# Antibody Fv variants against a Bradyrhizobium AlpA family phage regulatory protein

Target, the AlpA family protein: MTQTTEVTQDNEDGIRPMISMSQVLKRIPLSRSTIERKVKEGTFPQSYPIAPMRVGFFLDEIVEWQKQLVEKAAAKAA

Starting Fv: VH: EVQLVQSGAEVKKPGESLKISCKGSGYTSIFFAIAWVRQMPGKGLEWMGMIVPYQGVIRYSPSFQGQVTISADKSITTAYLQWSSLKASDTAMYYCARLDLDDEVGRAYWGQGTLVTVSS VL: DIVMTQTPLSSPVTLGQPASISCRSSQSLVDDEGNTWLSWLQQRPGQPPRLLIYKVSNRASGVPDRFSGSGAGTDFTLKISRVEAEDVGVYYCMQTLEIPLTFGGGTKVEIK

Here is the predicted structure of the unmutated complex.
């Protein structure tokens, strides 16, 4: 449930913040090959070429993915 | 191991069409681009453009925009470079290169080249 | 477009002596994360290019340690500490920060 938008640029969500693959690898404890597999399978947010040699992800999709992991873990512990 | 195998040499006349290929093998990654690079006889390297096959994103150098078409097949294993109407000035060696995106270990793979000769 | 200017155009070198190749970009090659997108390629006679150095100073797999890269911002150098016969060829710097990707004009290293 994502009722609140954390960042708004010009009254609407026009430009969404992105996070690079380099930053994902530093912050998310998954290997590059695991992320590639999950993207291909549709179990990780989709990637985009943001520069000639760089891949990026929408930050809000990464946050949502993480929230769902936490929710799954909480449900199994209950 | 990643290998790129390009289609064979071509001898053409001005005005003819041509499609050359670059077939990759040995890779399971999706975060890569296939670039096309021209080298005119005795000259340096010129980037023509690239495709990110998984995303279907294509970028052209301004010098080559509208001059060639870059594409890839749906299996993402083969990239193509094509001309609708060749000129004598298109005589060159054409390389494809696989460039891994966000690569921490500096991997780049080059095809053997396709010599295209266009003569009247 | 980012213009890449290499010097010298030709570098005749005695076997076993050092060679130094300079590359200058028309603008900074540093991205918003502090990475510098400068690579060096080697093209031996009759062969396709191969990657030598990426991100200024990192040797690609299988590249001998006599090759080293350095520099920052807009000024970069490739050094060969002791030139061997197999090092004959043309060396290119390449920027991959922005489209279009651009190359330096090349430096021919040859044995004199």
């Amino acid at each position: 449930m994502t009722q609140t938008t954390e960042v708004t640029q010009d009254n609407e969500d026009g430009i969404r913040p992105m996070i690079s693959m380099s930053q994902v690898l530093k912050r998310i404890p998954l290997s590059r090959s695991t992320i590639e597999r999950k993207v291909k399978e549709g179990t990780f947010p989709q990637s985009y070429p943001i520069a000639p040699m760089r891949v990026g992800f929408f930050l809000d999709e990464i946050v949502e993915w993480q929230k769902q992991l936490v929710e799954k873990a909480a449900a199994k512990a209950a | 191991e990643v290998q790129l195998v390009q289609s064979g040499a071509e001898v053409k006349k001005p005005g003819e069409s041509l499609k050359i290929s670059c077939k990759g093998s040995g890779y399971t990654s999706i975060f890569f681009a296939i670039a096309w690079v021209r080298q005119m006889p005795g000259k340096g390297l010129e980037w023509m453009g690239m495709i990110v096959p998984y995303q279907g994103v294509i970028r052209y150098s301004p010098s080559f925009q509208g001059q060639v078409t870059i594409s890839a097949d749906k299996s993402i294993t083969t990239a193509y470079l094509q001309w609708s109407s060749l000129k004598a000035s298109d005589t060159a060696m054409y390389y494809c290169a696989r460039l891994d995106l966000d690569d921490e270990v500096g991997r780049a793979y080059w095809g053997q080249g396709t010599l295209v000769t266009v003569s009247s | 477009d980012i213009v890449m200017t290499q010097t010298p155009l030709s570098s005749p070198v005695t076997l076993g002596q050092p060679a130094s190749i300079s590359c200058r970009s028309s603008q900074s090659l540093v991205d918003d994360e502090g990475n510098t997108w400068l690579s060096w390629l080697q093209q031996r006679p009759g062969q396709p290019p191969r990657l030598l150095i990426y991100k200024v100073s990192n040797r690609a797999s299988g590249v001998p340690d006599r090759f080293s890269g350095s520099g920052a911002g807009t000024d970069f150098t490739l050094k060969i500490s002791r030139v061997e016969a197999e090092d004959v060829g043309v060396y290119y710097c390449m920027q991959t920060l922005e489209i279009p990707l651009t190359f330096g004009g090349g430096t021919k290293v040859e044995i004199k």

The site includes a helical face (Arg32, Glu36, Val39, Lys40), a stretch of strand and loop from Gln46 to Val55, and a patch around Met21. In the starting model, CDR-H1 meets the helix, CDR-H2 covers Pro49 and Pro52, and CDR-H3 and CDR-L1 surround Met53 and Arg54.

Binder residues are labelled VH or VL and numbered sequentially along each chain; unlabelled residues are the target's. All structures and binding outcomes here come from computation, not measurement.

## Round 1: VH Asp103 to glutamate

Glutamate in place of VH Asp103 is predicted to stabilize the complex relative to the starting design. The aspartate, in CDR-H3, only grazes Arg32, whereas glutamate lies against Arg54 and forms a salt bridge with it. The extra methylene probably brings the negative charge within reach of that arginine. This variant becomes the current lead.

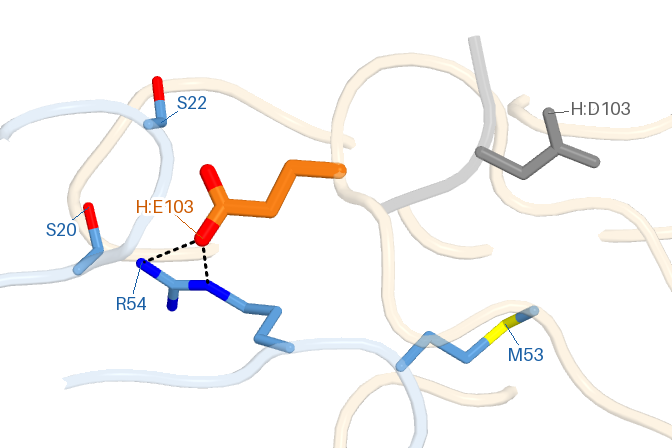
Glutamate (orange) in place of VH Asp103 (gray, overlaid on the new pose), with target Ser20, Ser22, Met53 and Arg54 in blue. In every panel, a dashed line is a polar contact in that particular model; only those that persist from model to model count as bonds in the text.

## Round 2: VH Leu101 to phenylalanine

With phenylalanine in place of VH Leu101, the Fv is predicted to bind more weakly than the current lead. Either residue at this CDR-H3 position contacts Met53 and Val55 and hydrogen bonds to Arg32 through its backbone. Phenylalanine also reaches Pro52, so the contacts do not explain the decline. Leucine stays.

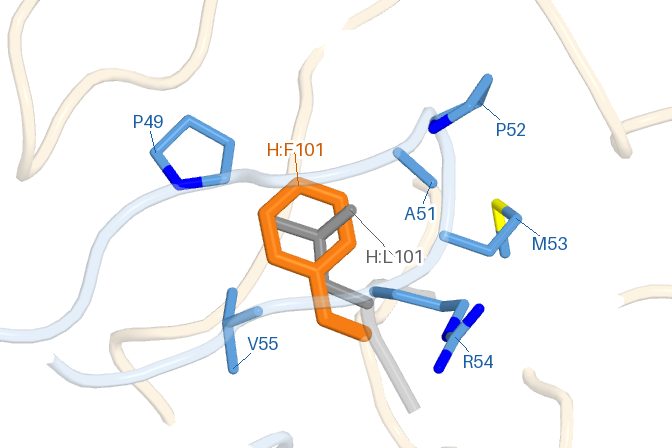
Phenylalanine in place of VH Leu101, near target Pro52, Met53 and Val55.

## Round 3: VH Arg107 to leucine

Leucine in place of VH Arg107 is computed to be strongly unfavorable. The arginine has only marginal contact with Met53, yet the variant cannot be placed reliably on the target. Arginine may support the shape of CDR-H3, though the interface contacts cannot establish this. The substitution is dropped.

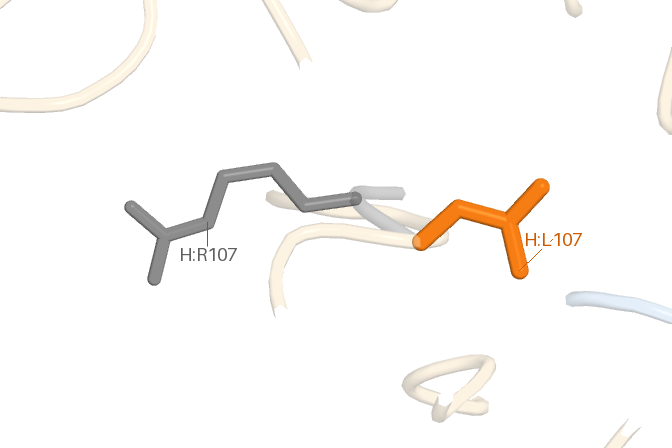
Leucine in place of VH Arg107, with no target residue near enough to show.

## Round 4: VH Phe31 to tyrosine

Tyrosine in place of VH Phe31 is predicted to destabilize the complex severely. This CDR-H1 phenylalanine nestles among Met21, Glu36, Val39, Ser47 and Val55, while the tyrosine variant yields no trustworthy binding geometry. The added hydroxyl may lack room or a hydrogen bond partner in this partly nonpolar pocket. The current lead keeps phenylalanine.

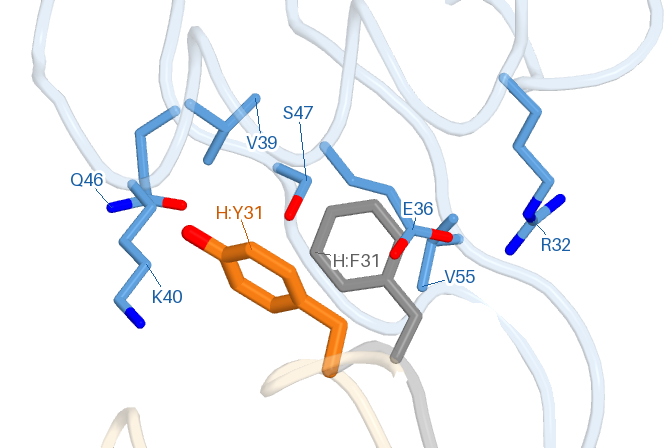
Tyrosine in place of VH Phe31, overlaid on the earlier pose beside target Glu36, Val39, Ser47 and Val55.

## Round 5: VH Val52 to tyrosine

With tyrosine in place of VH Val52, the Fv is predicted to bind much more tightly. The valine, in CDR-H2, simply rests on Pro49. Tyrosine preserves that contact and hydrogen bonds to the backbone of Ala51 and Pro52, apparently combining a ring suited to proline with the reach to engage the target's main chain.

Nearby, VH Ile30 gains packing against Glu36 and Val39, while VH Phe31 loses Val39 and Ser47. This variant is carried forward as the current lead.

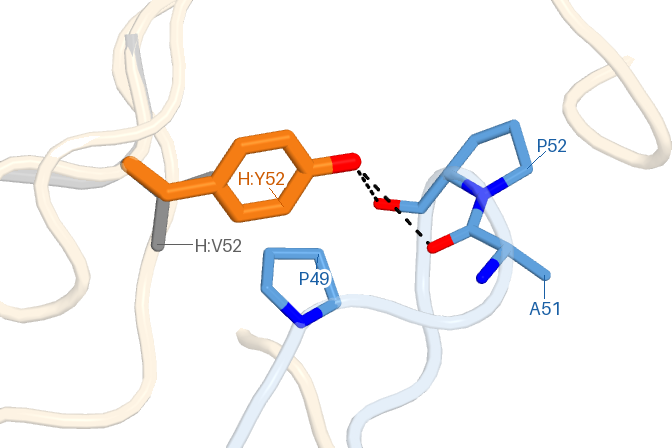
Tyrosine in place of VH Val52, with target Pro49, Ala51 and Pro52.

## Round 6: VH Asp100 to leucine

Leucine in place of VH Asp100 is computed to be about neutral. Both side chains only brush Met53, so the target seems indifferent to charge at this CDR-H3 position. VH Asp102 loses a salt bridge to Arg32 but gains a backbone hydrogen bond to it and contact with Met21. The current lead stands.

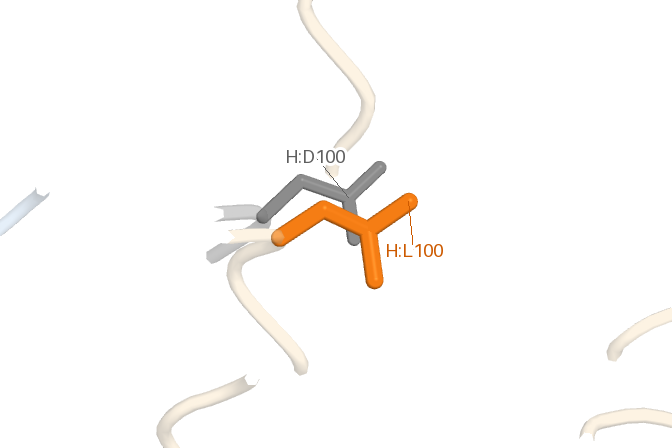
Leucine in place of VH Asp100, with no target residue within drawing range.

## Round 7: VH Asp100 to glycine

Predicted binding is essentially unchanged with glycine in place of VH Asp100. Contact with Met53 remains marginal, and VH Asp102 again loses its salt bridge as VH Phe31 gains packing. Together with the leucine result, this suggests that the side chain contributes little. Aspartate is retained.

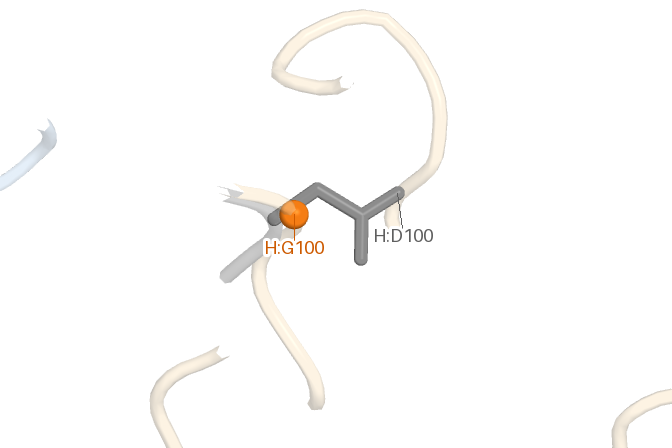
Glycine in place of VH Asp100, with no target residue close enough to appear.

## Round 8: VH Val57 to isoleucine

Isoleucine in place of VH Val57 is predicted neither to stabilize nor to destabilize the complex appreciably. Each of these branched residues sits against Pro49 from CDR-H2, and the extra carbon finds no new partner. Valine appears sufficient and stays.

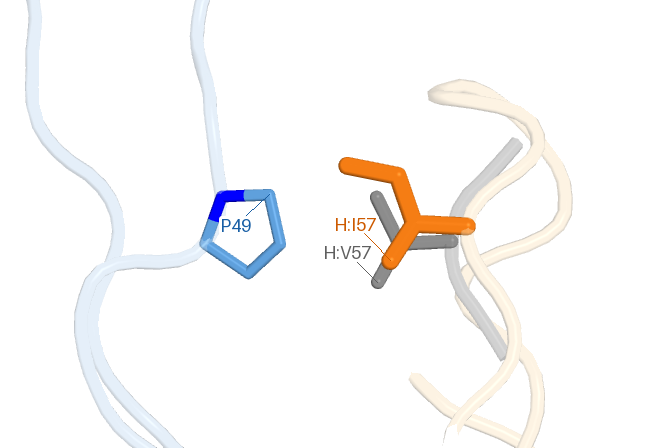
Isoleucine in place of VH Val57, beside target Pro49.

## Round 9: VL Asp31 to tyrosine

The variant with tyrosine in place of VL Asp31 is predicted to bind far worse. The aspartate forms a salt bridge with Arg54 as part of an acidic run in CDR-L1. Tyrosine touches and hydrogen bonds to that arginine but offers no charge.

VL Asp32 and VL Glu33 also lose their salt bridges to Arg54, and the latter its hydrogen bond to Ser20. The bulky ring probably disrupts the whole cluster, and it is not kept.

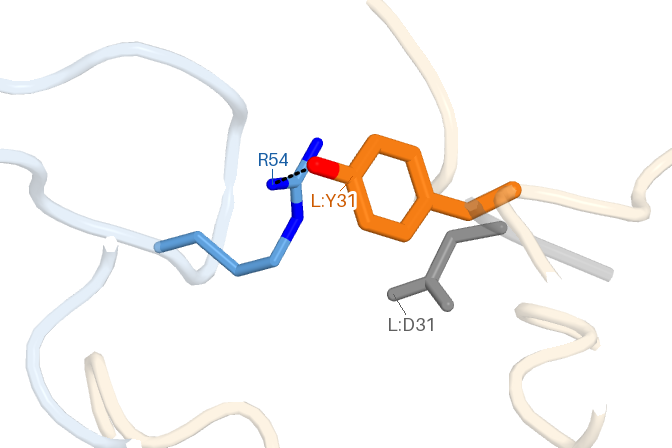
Tyrosine in place of VL Asp31, beside target Arg54.

## Round 10: VH Tyr52 to leucine

Leucine in place of VH Tyr52 is computed to be unfavorable. It still covers Pro49, but its side chain cannot hydrogen bond to the backbone of Ala51 or Pro52. As with valine, nonpolar contact alone seems to fall short of what tyrosine supplies. Tyrosine remains in the current lead.

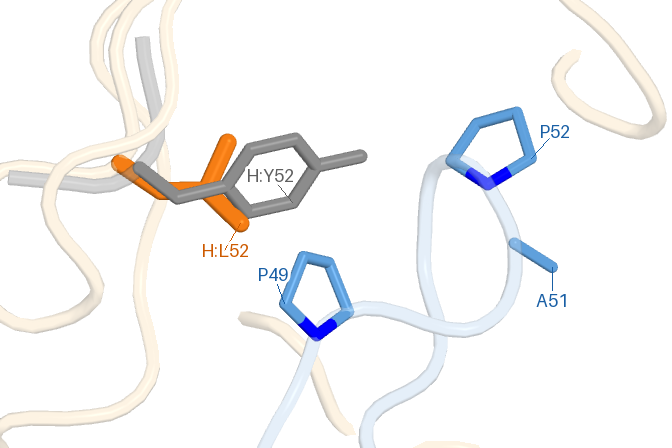
Leucine in place of VH Tyr52, with target Pro49, Ala51 and Pro52.

## Round 11: VH Thr28 to proline

With proline in place of VH Thr28, the Fv is predicted to bind about equally well. Both residues skim Glu36 and Lys40 at the edge of the interface. CDR-H1 appears to tolerate proline's backbone constraint without benefiting from it, and threonine is kept.

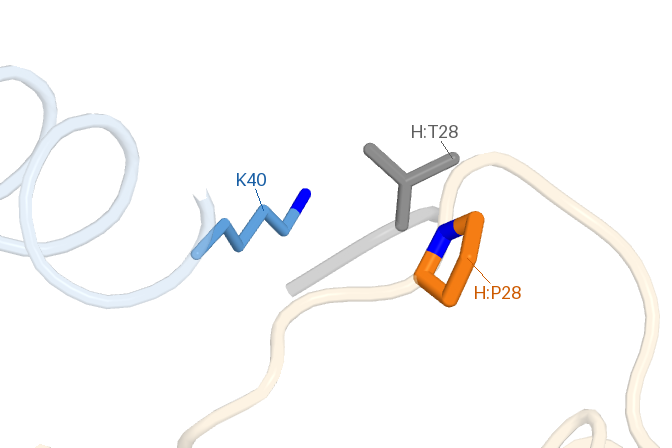
Proline in place of VH Thr28, near target Lys40.

## Round 12: VH Ile30 to histidine

Histidine in place of VH Ile30 leaves the predicted stability of the complex about the same. The CDR-H1 isoleucine spans Glu36, Val39 and Lys40, with its backbone hydrogen bonded to Glu36. Histidine contacts only Lys40 but hydrogen bonds to it, while VH Phe31 picks up Val39 and Ser47. These changes plausibly offset one another, and the current lead is unchanged.

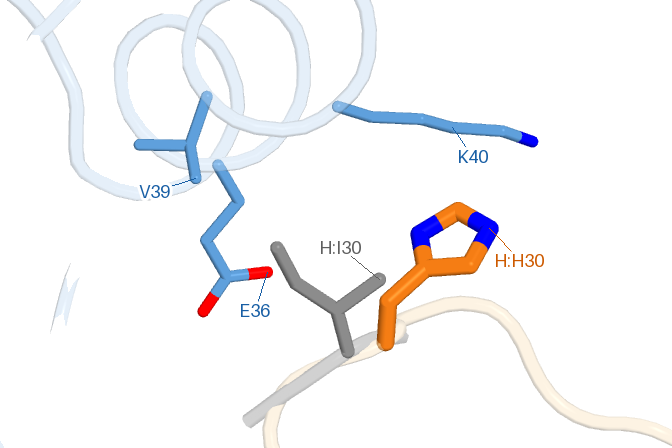
Histidine in place of VH Ile30, with target Glu36, Val39 and Lys40.

## Round 13: VL Asp31 to isoleucine

Isoleucine in place of VL Asp31 is predicted to destabilize the complex. Simple packing replaces the salt bridge to Arg54, and VL Glu33 loses its links to Ser20 and Arg54. VL Asp32 keeps its salt bridge this time, which may explain why the penalty is smaller than with tyrosine. Both results point to a preference for negative charge, and aspartate stays.

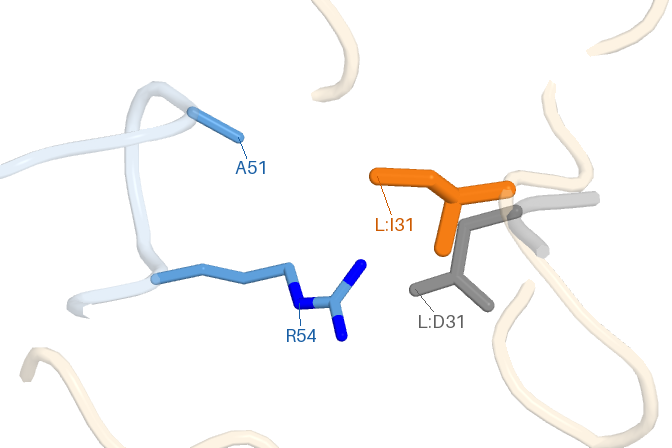
Isoleucine in place of VL Asp31, with target Ala51 and Arg54.

## Round 14: VH Tyr52 to aspartate

With aspartate in place of VH Tyr52, the Fv is predicted to bind much more weakly. The short acid scarcely reaches Pro49, and the hydrogen bonds to the Ala51 and Pro52 backbone disappear. Polarity alone seems a poor substitute for tyrosine's length, ring surface and hydrogen bond donor. The variant is set aside.

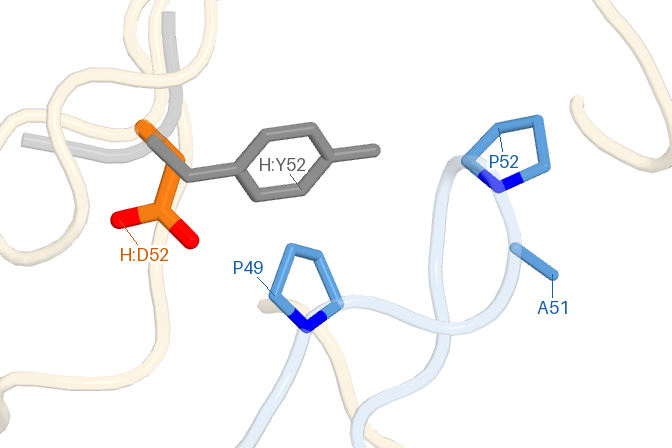
Aspartate in place of VH Tyr52, with target Pro49, Ala51 and Pro52.

## Round 15: VH Met50 to aspartate

Aspartate in place of VH Met50 is computed to be highly unfavorable. The CDR-H2 methionine lies against Pro52, whereas aspartate meets Met53 in a shifted pose. VH Tyr52 loses its hydrogen bond to the Pro52 backbone, and VH Leu101 its backbone bond to Arg32. Burying a charge against this nonpolar loop is probably costly. Methionine is retained.

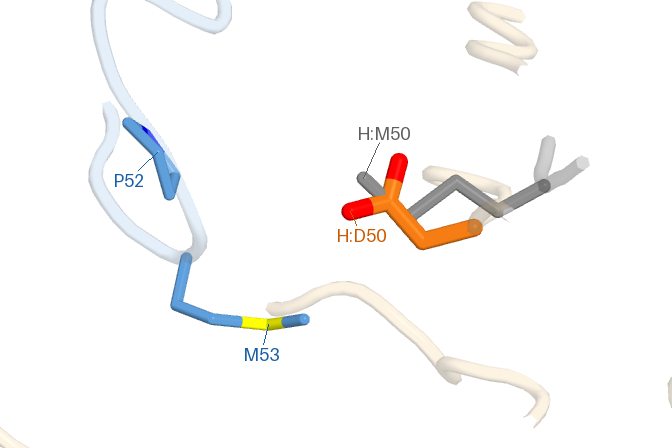
Aspartate in place of VH Met50, with target Pro52 and Met53.

## Round 16: VH Tyr54 to histidine

Histidine in place of VH Tyr54 is computed to be roughly neutral. The CDR-H2 tyrosine leans on Val39 and Gln46, and histidine exchanges that packing for a hydrogen bond to Gln46. This partly polar surface seems to accept either ring. The current lead keeps tyrosine.

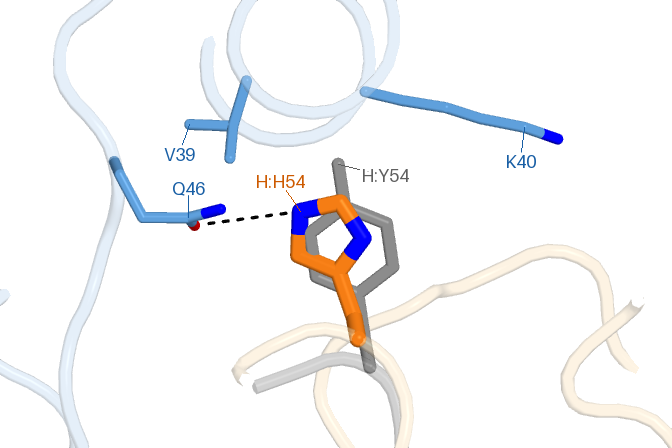
Histidine in place of VH Tyr54, with target Val39, Lys40 and Gln46.

## The final design and what the predictions favor

The best design overall is the lead from round 5, carrying glutamate in place of VH Asp103 and tyrosine in place of VH Val52. It is predicted to bind far better than the starting Fv, with a confidently modelled interface.

Final Fv: VH: EVQLVQSGAEVKKPGESLKISCKGSGYTSIFFAIAWVRQMPGKGLEWMGMIYPYQGVIRYSPSFQGQVTISADKSITTAYLQWSSLKASDTAMYYCARLDLDEEVGRAYWGQGTLVTVSS VL: DIVMTQTPLSSPVTLGQPASISCRSSQSLVDDEGNTWLSWLQQRPGQPPRLLIYKVSNRASGVPDRFSGSGAGTDFTLKISRVEAEDVGVYYCMQTLEIPLTFGGGTKVEIK

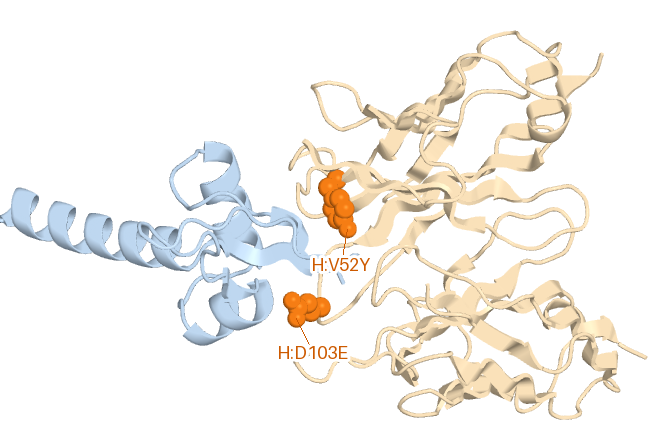
The final complex, with the target pale blue, the binder pale orange, and the substituted VH Tyr52 and VH Glu103 side chains as orange spheres.

From Pro49 to Met53, the predictions favor nonpolar cover combined with hydrogen bonds to the target's backbone: tyrosine at VH 52, methionine at VH 50 and leucine at VH 101. Around Arg54 they favor acids, namely VL Asp31 with its acidic neighbours and the longer glutamate at VH 103. Against the helical face they favor phenylalanine at VH 31, and they also support keeping VH Arg107 despite its scant contact.

The models argue against aspartate at VH 50 or VH 52, aliphatic residues at VH 52, uncharged replacements at VL 31, tyrosine at VH 31 and phenylalanine at VH 101. VH positions 28, 30, 54, 57 and 100 tolerate the substitutions tried, with little change in predicted binding.